Target, the acetyltransferase YpeA from Clostridium: MNNGIVVQAMKELDIDQVLKLWSDIFGSSFLESSVTKSDLIGYLKKNPETSSVACNGDGKVIGALLCGNDGVRGFIYHIAIYEEYRVNEINKSMLDRSLKKLKEVGIKTGFIFTQKYNHDTDVAFNSIGWDVIPNEFNLNI

Starting design, a 65-residue minibinder: SKTIREYYREIYKIIMEYKPKTFEELMDLFYDEYGEELEEDLSEEQIKEFIDGARSMFNHIKKFQ

A model of the two together, with the target as the first chain:
């Protein structure tokens, strides 16, 4: 039984909950960033379909990542999931979905910015053309 | 010796620490520190790819600074 978790495209209607999730997970450093709802709407318009959310059975956003591209390389960052939902399958599902959507628009390589670094994950992503950057600071969008 | 991704991490650190205003400035800072090592570690084809990737990273991050 899947417990009703659905991984799907981040949409404009998700943004309030996504900003709350990022504030909850990244804390004061995200609060200092000045990222606005308007900024994120603009990002989603420029990069349709590639960002992912995970929603529970009540429609709550419990995971998210931001994903865009510059026409050559992709960029994945702000990977977050609430602690009680941290299973490898949900994070993997969001990443796989976003990588698949990037491939559909011709983007097969890029950078993953994450505050969490794992050597085996790093090697696995590098083998498919993605470079993991250990991020000491949150990126502002 | 360093791999390409280790050099990308140095690029990222320079961008965040020094906040260069142009890609040329970033490359000057990077090559001052790592230019000789880079040319010993990577082929000409790998260096070309690295510079293209560094430009992508710089331009993307620059939009948010």
């Amino acid at each position: 039984m899947n417990n009703g978790i659905v991984v799907q495209a981040m949409k404009e209607l998700d943004i309030d909950q996504v900003l709350k999730l990022w504030s909850d997970i990244f804390g004061s450093s995200f609060l200092e960033s000045s990222v606005t709802k308007s900024d994120l709407i603009g990002y989603l318009k420029k990069n349709p379909e590639t960002s992912s959310v995970a929603c529970n059975g009540d429609g709550k956003v419990i995971g998210a990542l931001l994903c865009g591209n510059d026409g050559v390389r992709g960029f994945i960052y702000h990977i977050a999931i609430y602690e009680e939902y941290r299973v490898n399958e949900i994070n993997k599902s969001m990443l796989d979905r976003s990588l698949k959507k990037l491939k559909e628009v011709g983007i097969k390589t890029g950078f993953i910015f994450t505050q969490k670094y794992n050597h085996d994950t790093d090697v696995a992503f590098n083998s498919i053309g993605w470079d993991v950057i250990p991020n000491e600071f949150n990126l502002n969008i | 010796s360093k791999t390409i991704r280790e050099y990308y991490r140095e690029i990222y650190k320079i961008i965040m620490e020094y906040k260069p205003k142009t890609f040329e400035e970033l490359m000057d800072l990077f090559y001052d520190e790592y230019g000789e090592e880079l040319e010993e570690d990577l082929s000409e084809e790998q260096i070309k790819e690295f510079i293209d990737g560094a430009r992508s990273m710089f331009n993307h991050i620059k939009k948010f600074q």

The binder meets the target with two helices. Helix 1 lies against target F111, F113, D122, N126 and the stretch from D131 to N135. Helix 3 and the tail after it reach the target's charged loop residues D70 and R73, and its aromatics Y43, F75, Y77 and F111. Every structure and binding outcome here is a computational prediction, not a measurement.

## Round 1: Y8->I

Binder Y8, in helix 1, rests against target F111 and D131. With isoleucine there, the design is expected to be a weaker binder. I8 keeps F111 but loses D131, probably for lack of reach. Binder R5 also stops packing against target D122, although binder M57 picks up target I133.

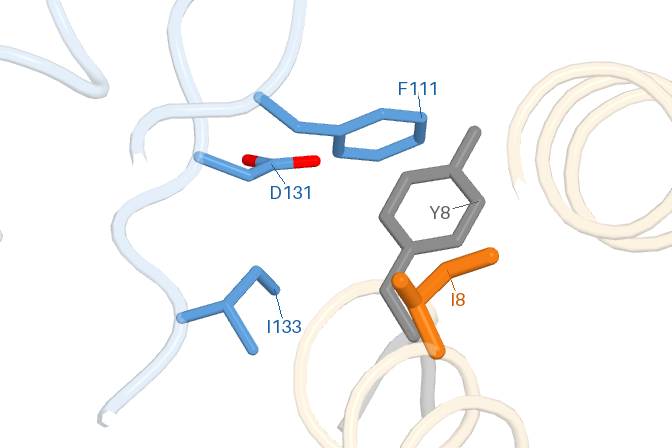
Y8->I near target F111, D131 and I133, with the old side chain gray, the new one orange and target residues blue. Dashes in these pictures mark polar contacts in a single prediction; only those that persist from model to model count as bonds in the text.

## Round 2: Y8->V and H60->Y

Binder Y8, the partner of target F111 and D131, changes along with H60 in helix 3, which sits among target Y43, F75 and Y77 and hydrogen-bonds to Y77. The pair is expected to hurt. V8 loses D131, while Y60 keeps its aromatic neighbors and moves its hydrogen bond to Y43. This round alone cannot divide the blame.

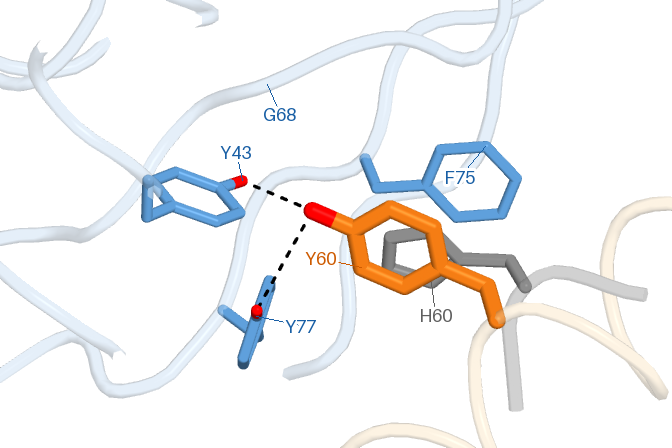
H60->Y among target Y43, F75 and Y77.

## Round 3: S56->Y

In helix 3, binder S56 hydrogen-bonds to target D70 and R73. Tyrosine is expected to hurt badly. The variant cannot be placed reliably on the target, so there are no new contacts to read. A ring may simply be too large for the space beside this loop.

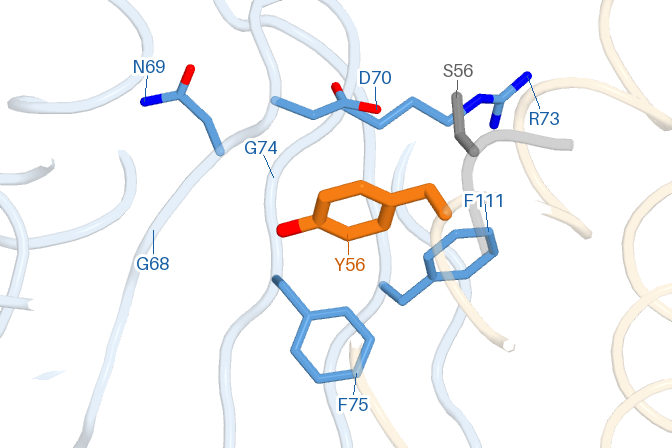
S56->Y beside target D70, R73, F75 and F111.

## Round 4: S56->N and F64->W

Binder S56, bonded to target D70 and R73, changes together with F64, a tail residue leaning on target Y43. A much weaker binder is expected. N56 touches target D70, R73 and F75 without serine's hydrogen bonds, and W64 spreads over target D39, Y43 and Y77. Either could be responsible, but wider contact evidently need not mean a better fit.

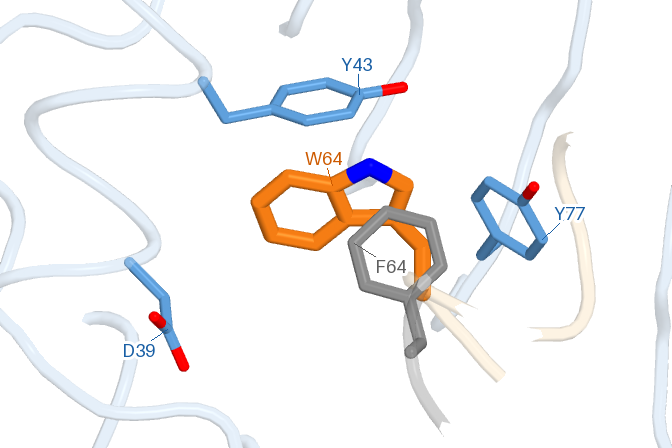
F64->W near target D39, Y43 and Y77, with the old binder laid onto the new pose.

## Round 5: Y8->V

Now the only change is valine for binder Y8, the ring against target F111 and D131. This is expected to hurt a great deal. As with isoleucine, F111 is kept and D131 lost, which again suggests that reach matters. The same substitution fares less badly in round 2, so H60->Y may offset some of the damage there.

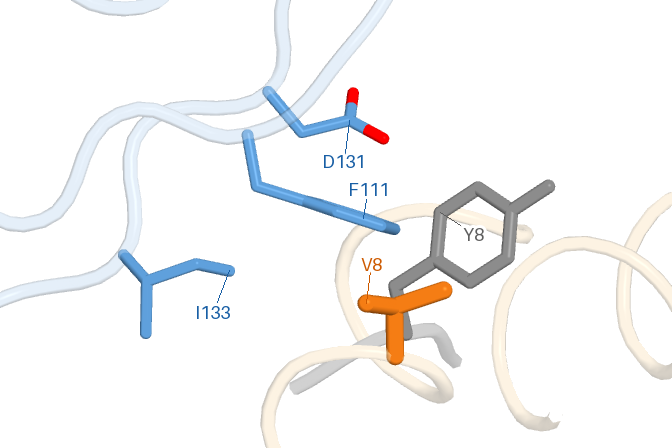
Y8->V near target F111, D131 and I133.

## Round 6: D52->A and G53->D

These neighbors in binder helix 3 only graze target R73, and G53 also brushes target F111. The variant is expected to be a far weaker binder. A52 has no lasting contact, while D53 forms a salt bridge with R73 and presses on F111. A carboxylate against a nonpolar ring may cost more than the bridge repays, though losing D52 could also matter.

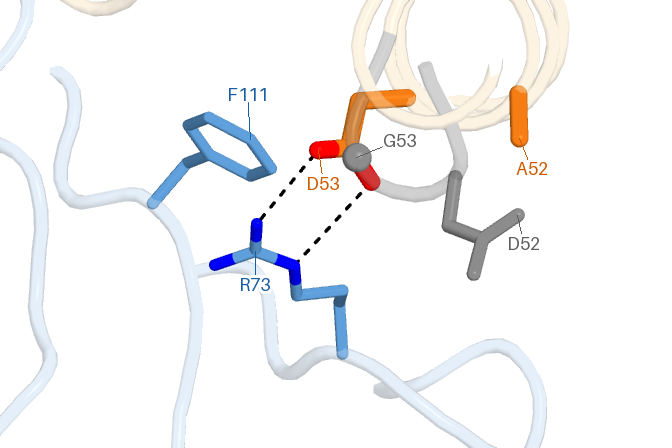
G53->D and D52->A beside target R73 and F111.

## Round 7: R9->N and G53->E

Binder R9, in helix 1, forms a salt bridge with target D122, hydrogen-bonds to the V132 backbone and lies against P134. Binder G53 skims target R73 and F111. Replacing both is expected to hurt severely, and no trustworthy arrangement emerges. Asparagine lacks arginine's charge and length, and glutamate may crowd position 53, but the effects cannot be separated.

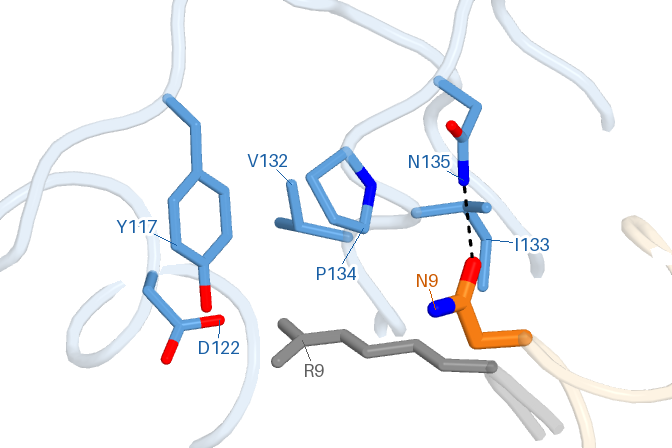
R9->N near target Y117, D122, V132 and P134.

## Round 8: R9->W and G53->Q

The same binder positions change: R9, paired with target D122, and G53, close to target R73 and F111. Here too the expectation is a much weaker binder, with no dependable placement. Tryptophan cannot supply the salt bridge, and even a neutral side chain may be unwelcome in place of the glycine.

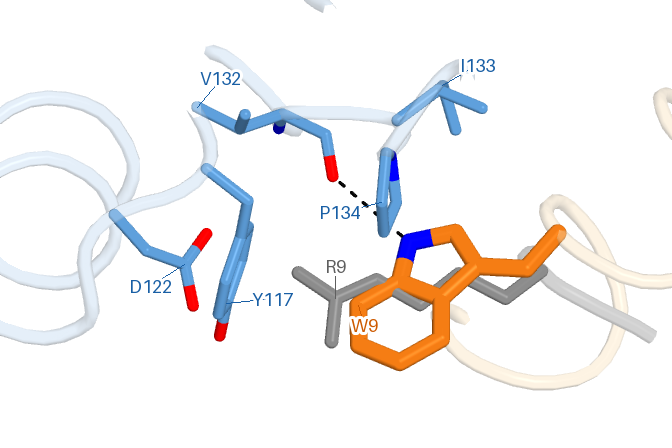
R9->W near target Y117, D122, V132 and P134.

## Round 9: S56->D and H60->W

Binder S56 hydrogen-bonds to target D70 and R73, and binder H60, a turn further along, to target Y77. These substitutions are expected to do heavy damage. The prediction leaves the binder's position uncertain, so contacts offer no explanation. An acid near D70 and extra bulk among the aromatics are both plausible causes.

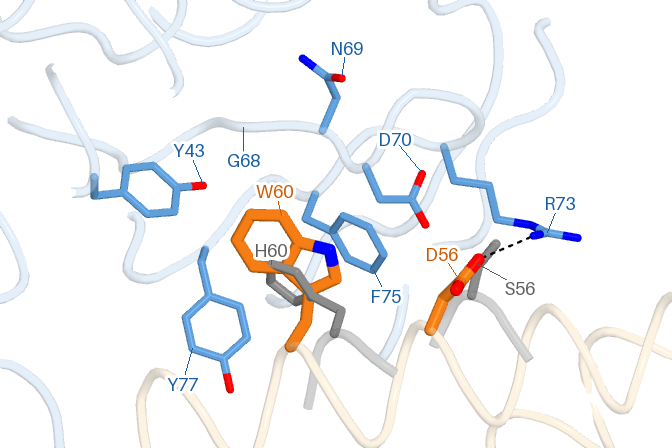
H60->W and S56->D with target Y43, D70, R73, F75 and Y77.

## Round 10: S56->D

This time binder S56, the hydrogen-bond partner of target D70 and R73, changes alone. The result is expected to be a far weaker binder. D56 makes a salt bridge with R73 but sits close to the negative D70, and repulsion or crowding probably outweighs the gain. This substitution could account for round 9 without any harm from H60->W.

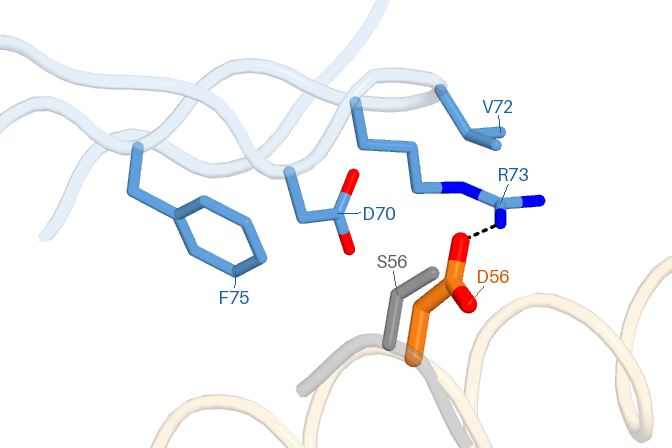
S56->D beside target D70, V72, R73 and F75.

## Round 11: M57->G

Binder M57, in helix 3, lies on target F111. Removing its side chain is expected to hurt greatly. G57 only brushes target D70 and F75, and the binder shifts. Its F64 gains a backbone hydrogen bond to target H78, but its R5 loses target D122 and its Y8 loses target D131. Methionine likely helps seat the binder, and glycine also tends to destabilize helices.

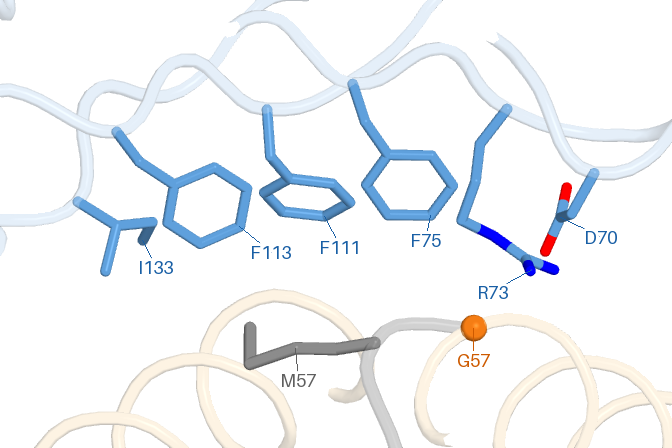
M57->G with target D70, F75, F111, F113 and I133.

## Round 12: M57->W

Tryptophan now replaces binder M57 against target F111. A much weaker binder is again expected. W57 reaches target F75, F111, F113 and I133, while binder Y12 loses its hydrogen bond to target N135. The contacts do not clearly explain so large a drop; perhaps flexible methionine fills this space in a way a rigid ring cannot.

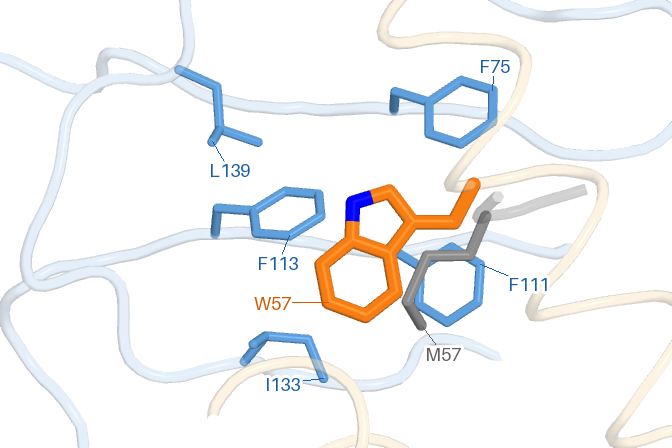
M57->W among target F75, F111, F113 and I133.

## Round 13: H60->D

Binder H60 touches target Y43, F75 and Y77, with a hydrogen bond to Y77. Aspartate is expected to help, and this becomes the best design so far. D60 hydrogen-bonds to both Y43 and Y77, plausibly because a carboxylate is a good acceptor for tyrosine hydroxyls. Binder K63 also comes to rest on Y43, and binder F64 on Y77.

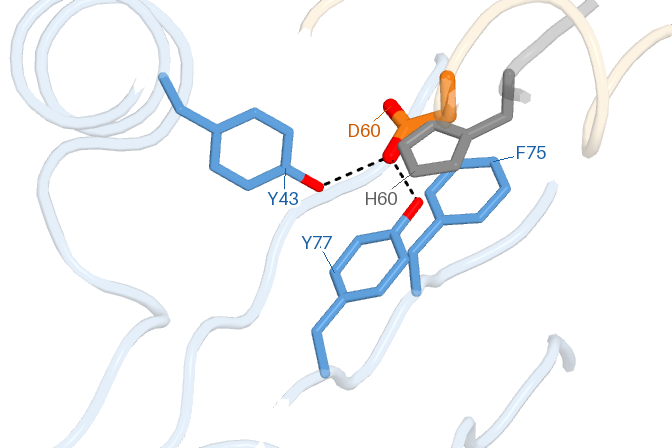
H60->D among target Y43, F75 and Y77.

## Round 14: Y12->F and M16->Q

In helix 1 of the D60 design, Y12 lies against target F113, I133 and N135, while M16 just reaches target F137. The variant is expected to be a stronger binder, and both substitutions carry forward. F12 keeps the same partners, so the hydroxyl appears dispensable. Q16 hydrogen-bonds to target N135 and touches target L139. That bond may contribute, but neither substitution is tested alone.

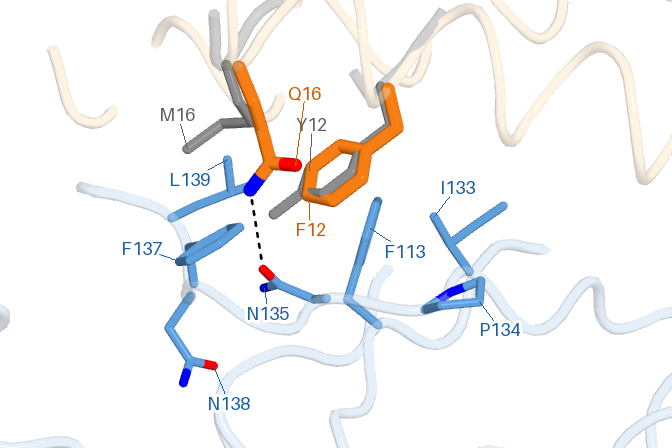
Y12->F and M16->Q near target F113, I133, N135, F137 and L139.

## Round 15: R9->A and F64->N

In the best design so far, R9 bridges to target D122, bonds to the V132 backbone and touches I133 and P134. Binder F64 nestles among target V35, D39, Y43 and L66. The pair is expected to hurt badly, leaving no credible placement. Giving up a salt bridge and a hydrophobic anchor together is probably too much.

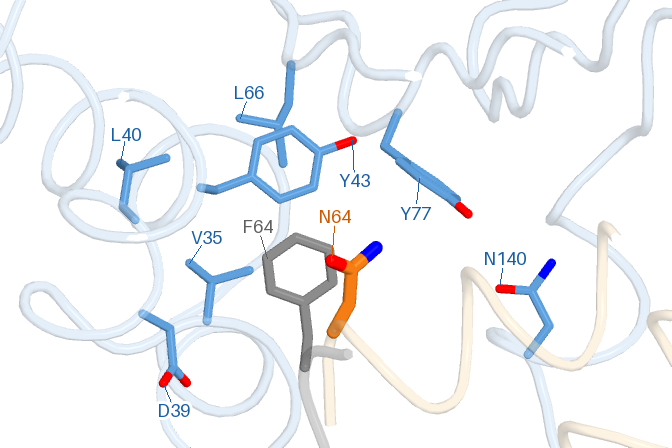
F64->N near target V35, D39, Y43 and L66.

## Round 16: E17->K and K62->H

Neither binder E17 in helix 1 nor K62 in helix 3 is in regular contact with the target. Changing them is expected to give a stronger binder, so both substitutions stay. The new residues make no lasting contact either, and binder R5 loses target D131 while binder D60 loses target Y43. The contacts do not explain this gain.

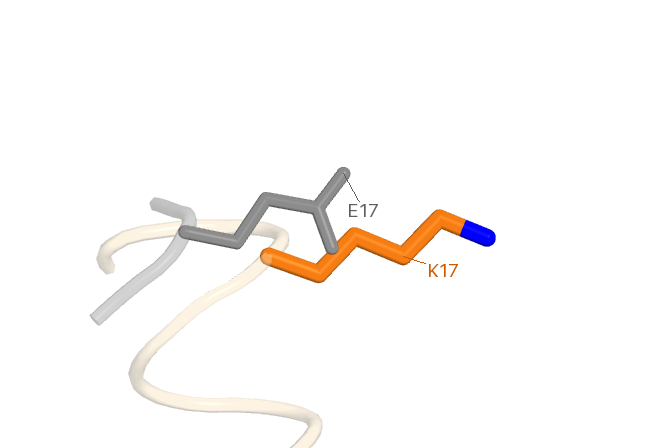
E17->K, with no target residue close enough to draw.

## Round 17: F12->W and D60->K

Binder F12 now sits against target F113, I133, N135 and I141, and binder D60 touches target F75 and hydrogen-bonds to Y77. Together the substitutions are expected to hurt greatly. W12 trades I141 for target L139, and K60 keeps aspartate's contacts. Elsewhere, binder R5 loses its salt bridge with target D122, binder K63 moves from target Y43 to N140, and binder F64 leaves target V35. Added bulk or the reversed charge may unsettle the wider interface.

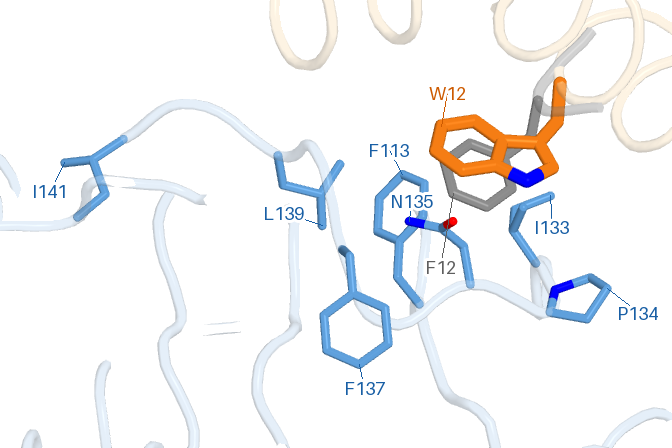
F12->W among target F113, I133, N135, L139 and I141.

## Round 18: S56->L and F64->K

Binder S56 hydrogen-bonds to target D70 and touches R73, while binder F64 covers target V35, D39 and Y43. This variant is expected to be a far weaker binder, and where it sits is unresolved. Leucine may crowd the loop, and lysine may be a poor stand-in for an aromatic ring.

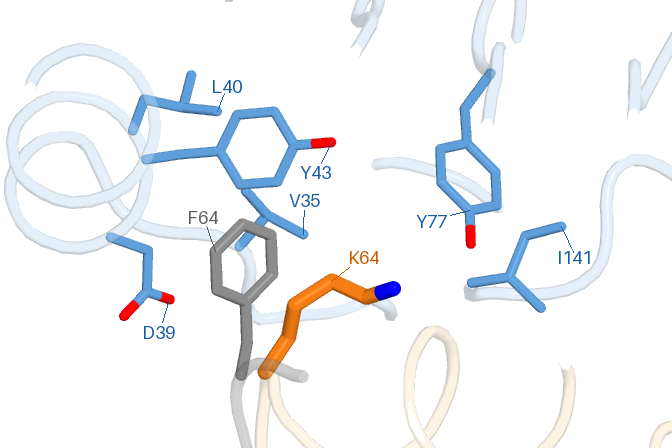
F64->K near target V35, D39 and Y43, with the variant laid onto the earlier design's pose.

## Round 19: R9->K and S56->A

Binder R9 pairs with target D122 and rests on P134, and binder S56 engages target D70 and R73. These substitutions are expected to help, and both are kept. K9 preserves the salt bridge and P134 contact, adds target Y117 and hydrogen-bonds to the target's V132 backbone. A56 still touches R73 but has no bond to D70, suggesting that small size matters more there than the hydroxyl. Which substitution drives the gain is unknown.

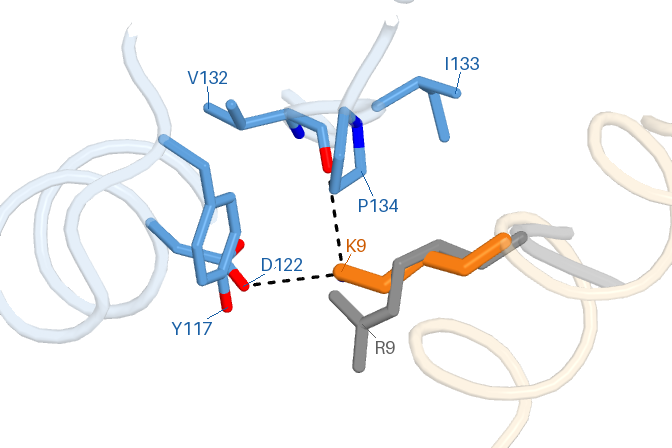
R9->K near target Y117, D122, V132 and P134.

## What the predictions favor

The best design overall comes from round 19: SKTIREYYKEIFKIIQKYKPKTFEELMDLFYDEYGEELEEDLSEEQIKEFIDGARAMFNDIHKFQ

It carries R9->K, Y12->F, M16->Q, E17->K, S56->A, H60->D and K62->H. Its interface is confidently modelled, and it is expected to be a much stronger binder than the starting design.

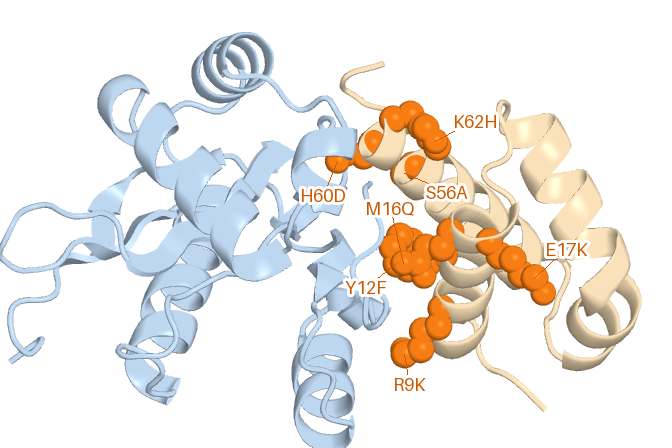
The final complex, with the target pale blue, the binder pale orange and side chains that differ from the start as orange spheres.

On binder helix 1, the predictions favor positive side chains at 5 and 9 for target D122, and tyrosine at 8 to span target F111 and D131. Phenylalanine at 12 suits target F113 and I133, accompanied by glutamine at 16 to bond with target N135.

On helix 3 and the tail, they favor a small residue at 56 beside target R73, methionine at 57 against target F111, F113 and I133, and aspartate at 60 for target Y77. The best design also keeps D52, now bridged to target R73, with I61 on target F113 and I141, K63 on target Y43 and Y77, and F64 on target V35, D39 and Y43.

Single substitutions argue against short branched residues at binder position 8, a ring or an acid at 56, and either extreme of size at 57. Removing the charge at 9, replacing G53 or F64, and combining W12 with K60 also fare poorly, though that evidence comes only from paired substitutions.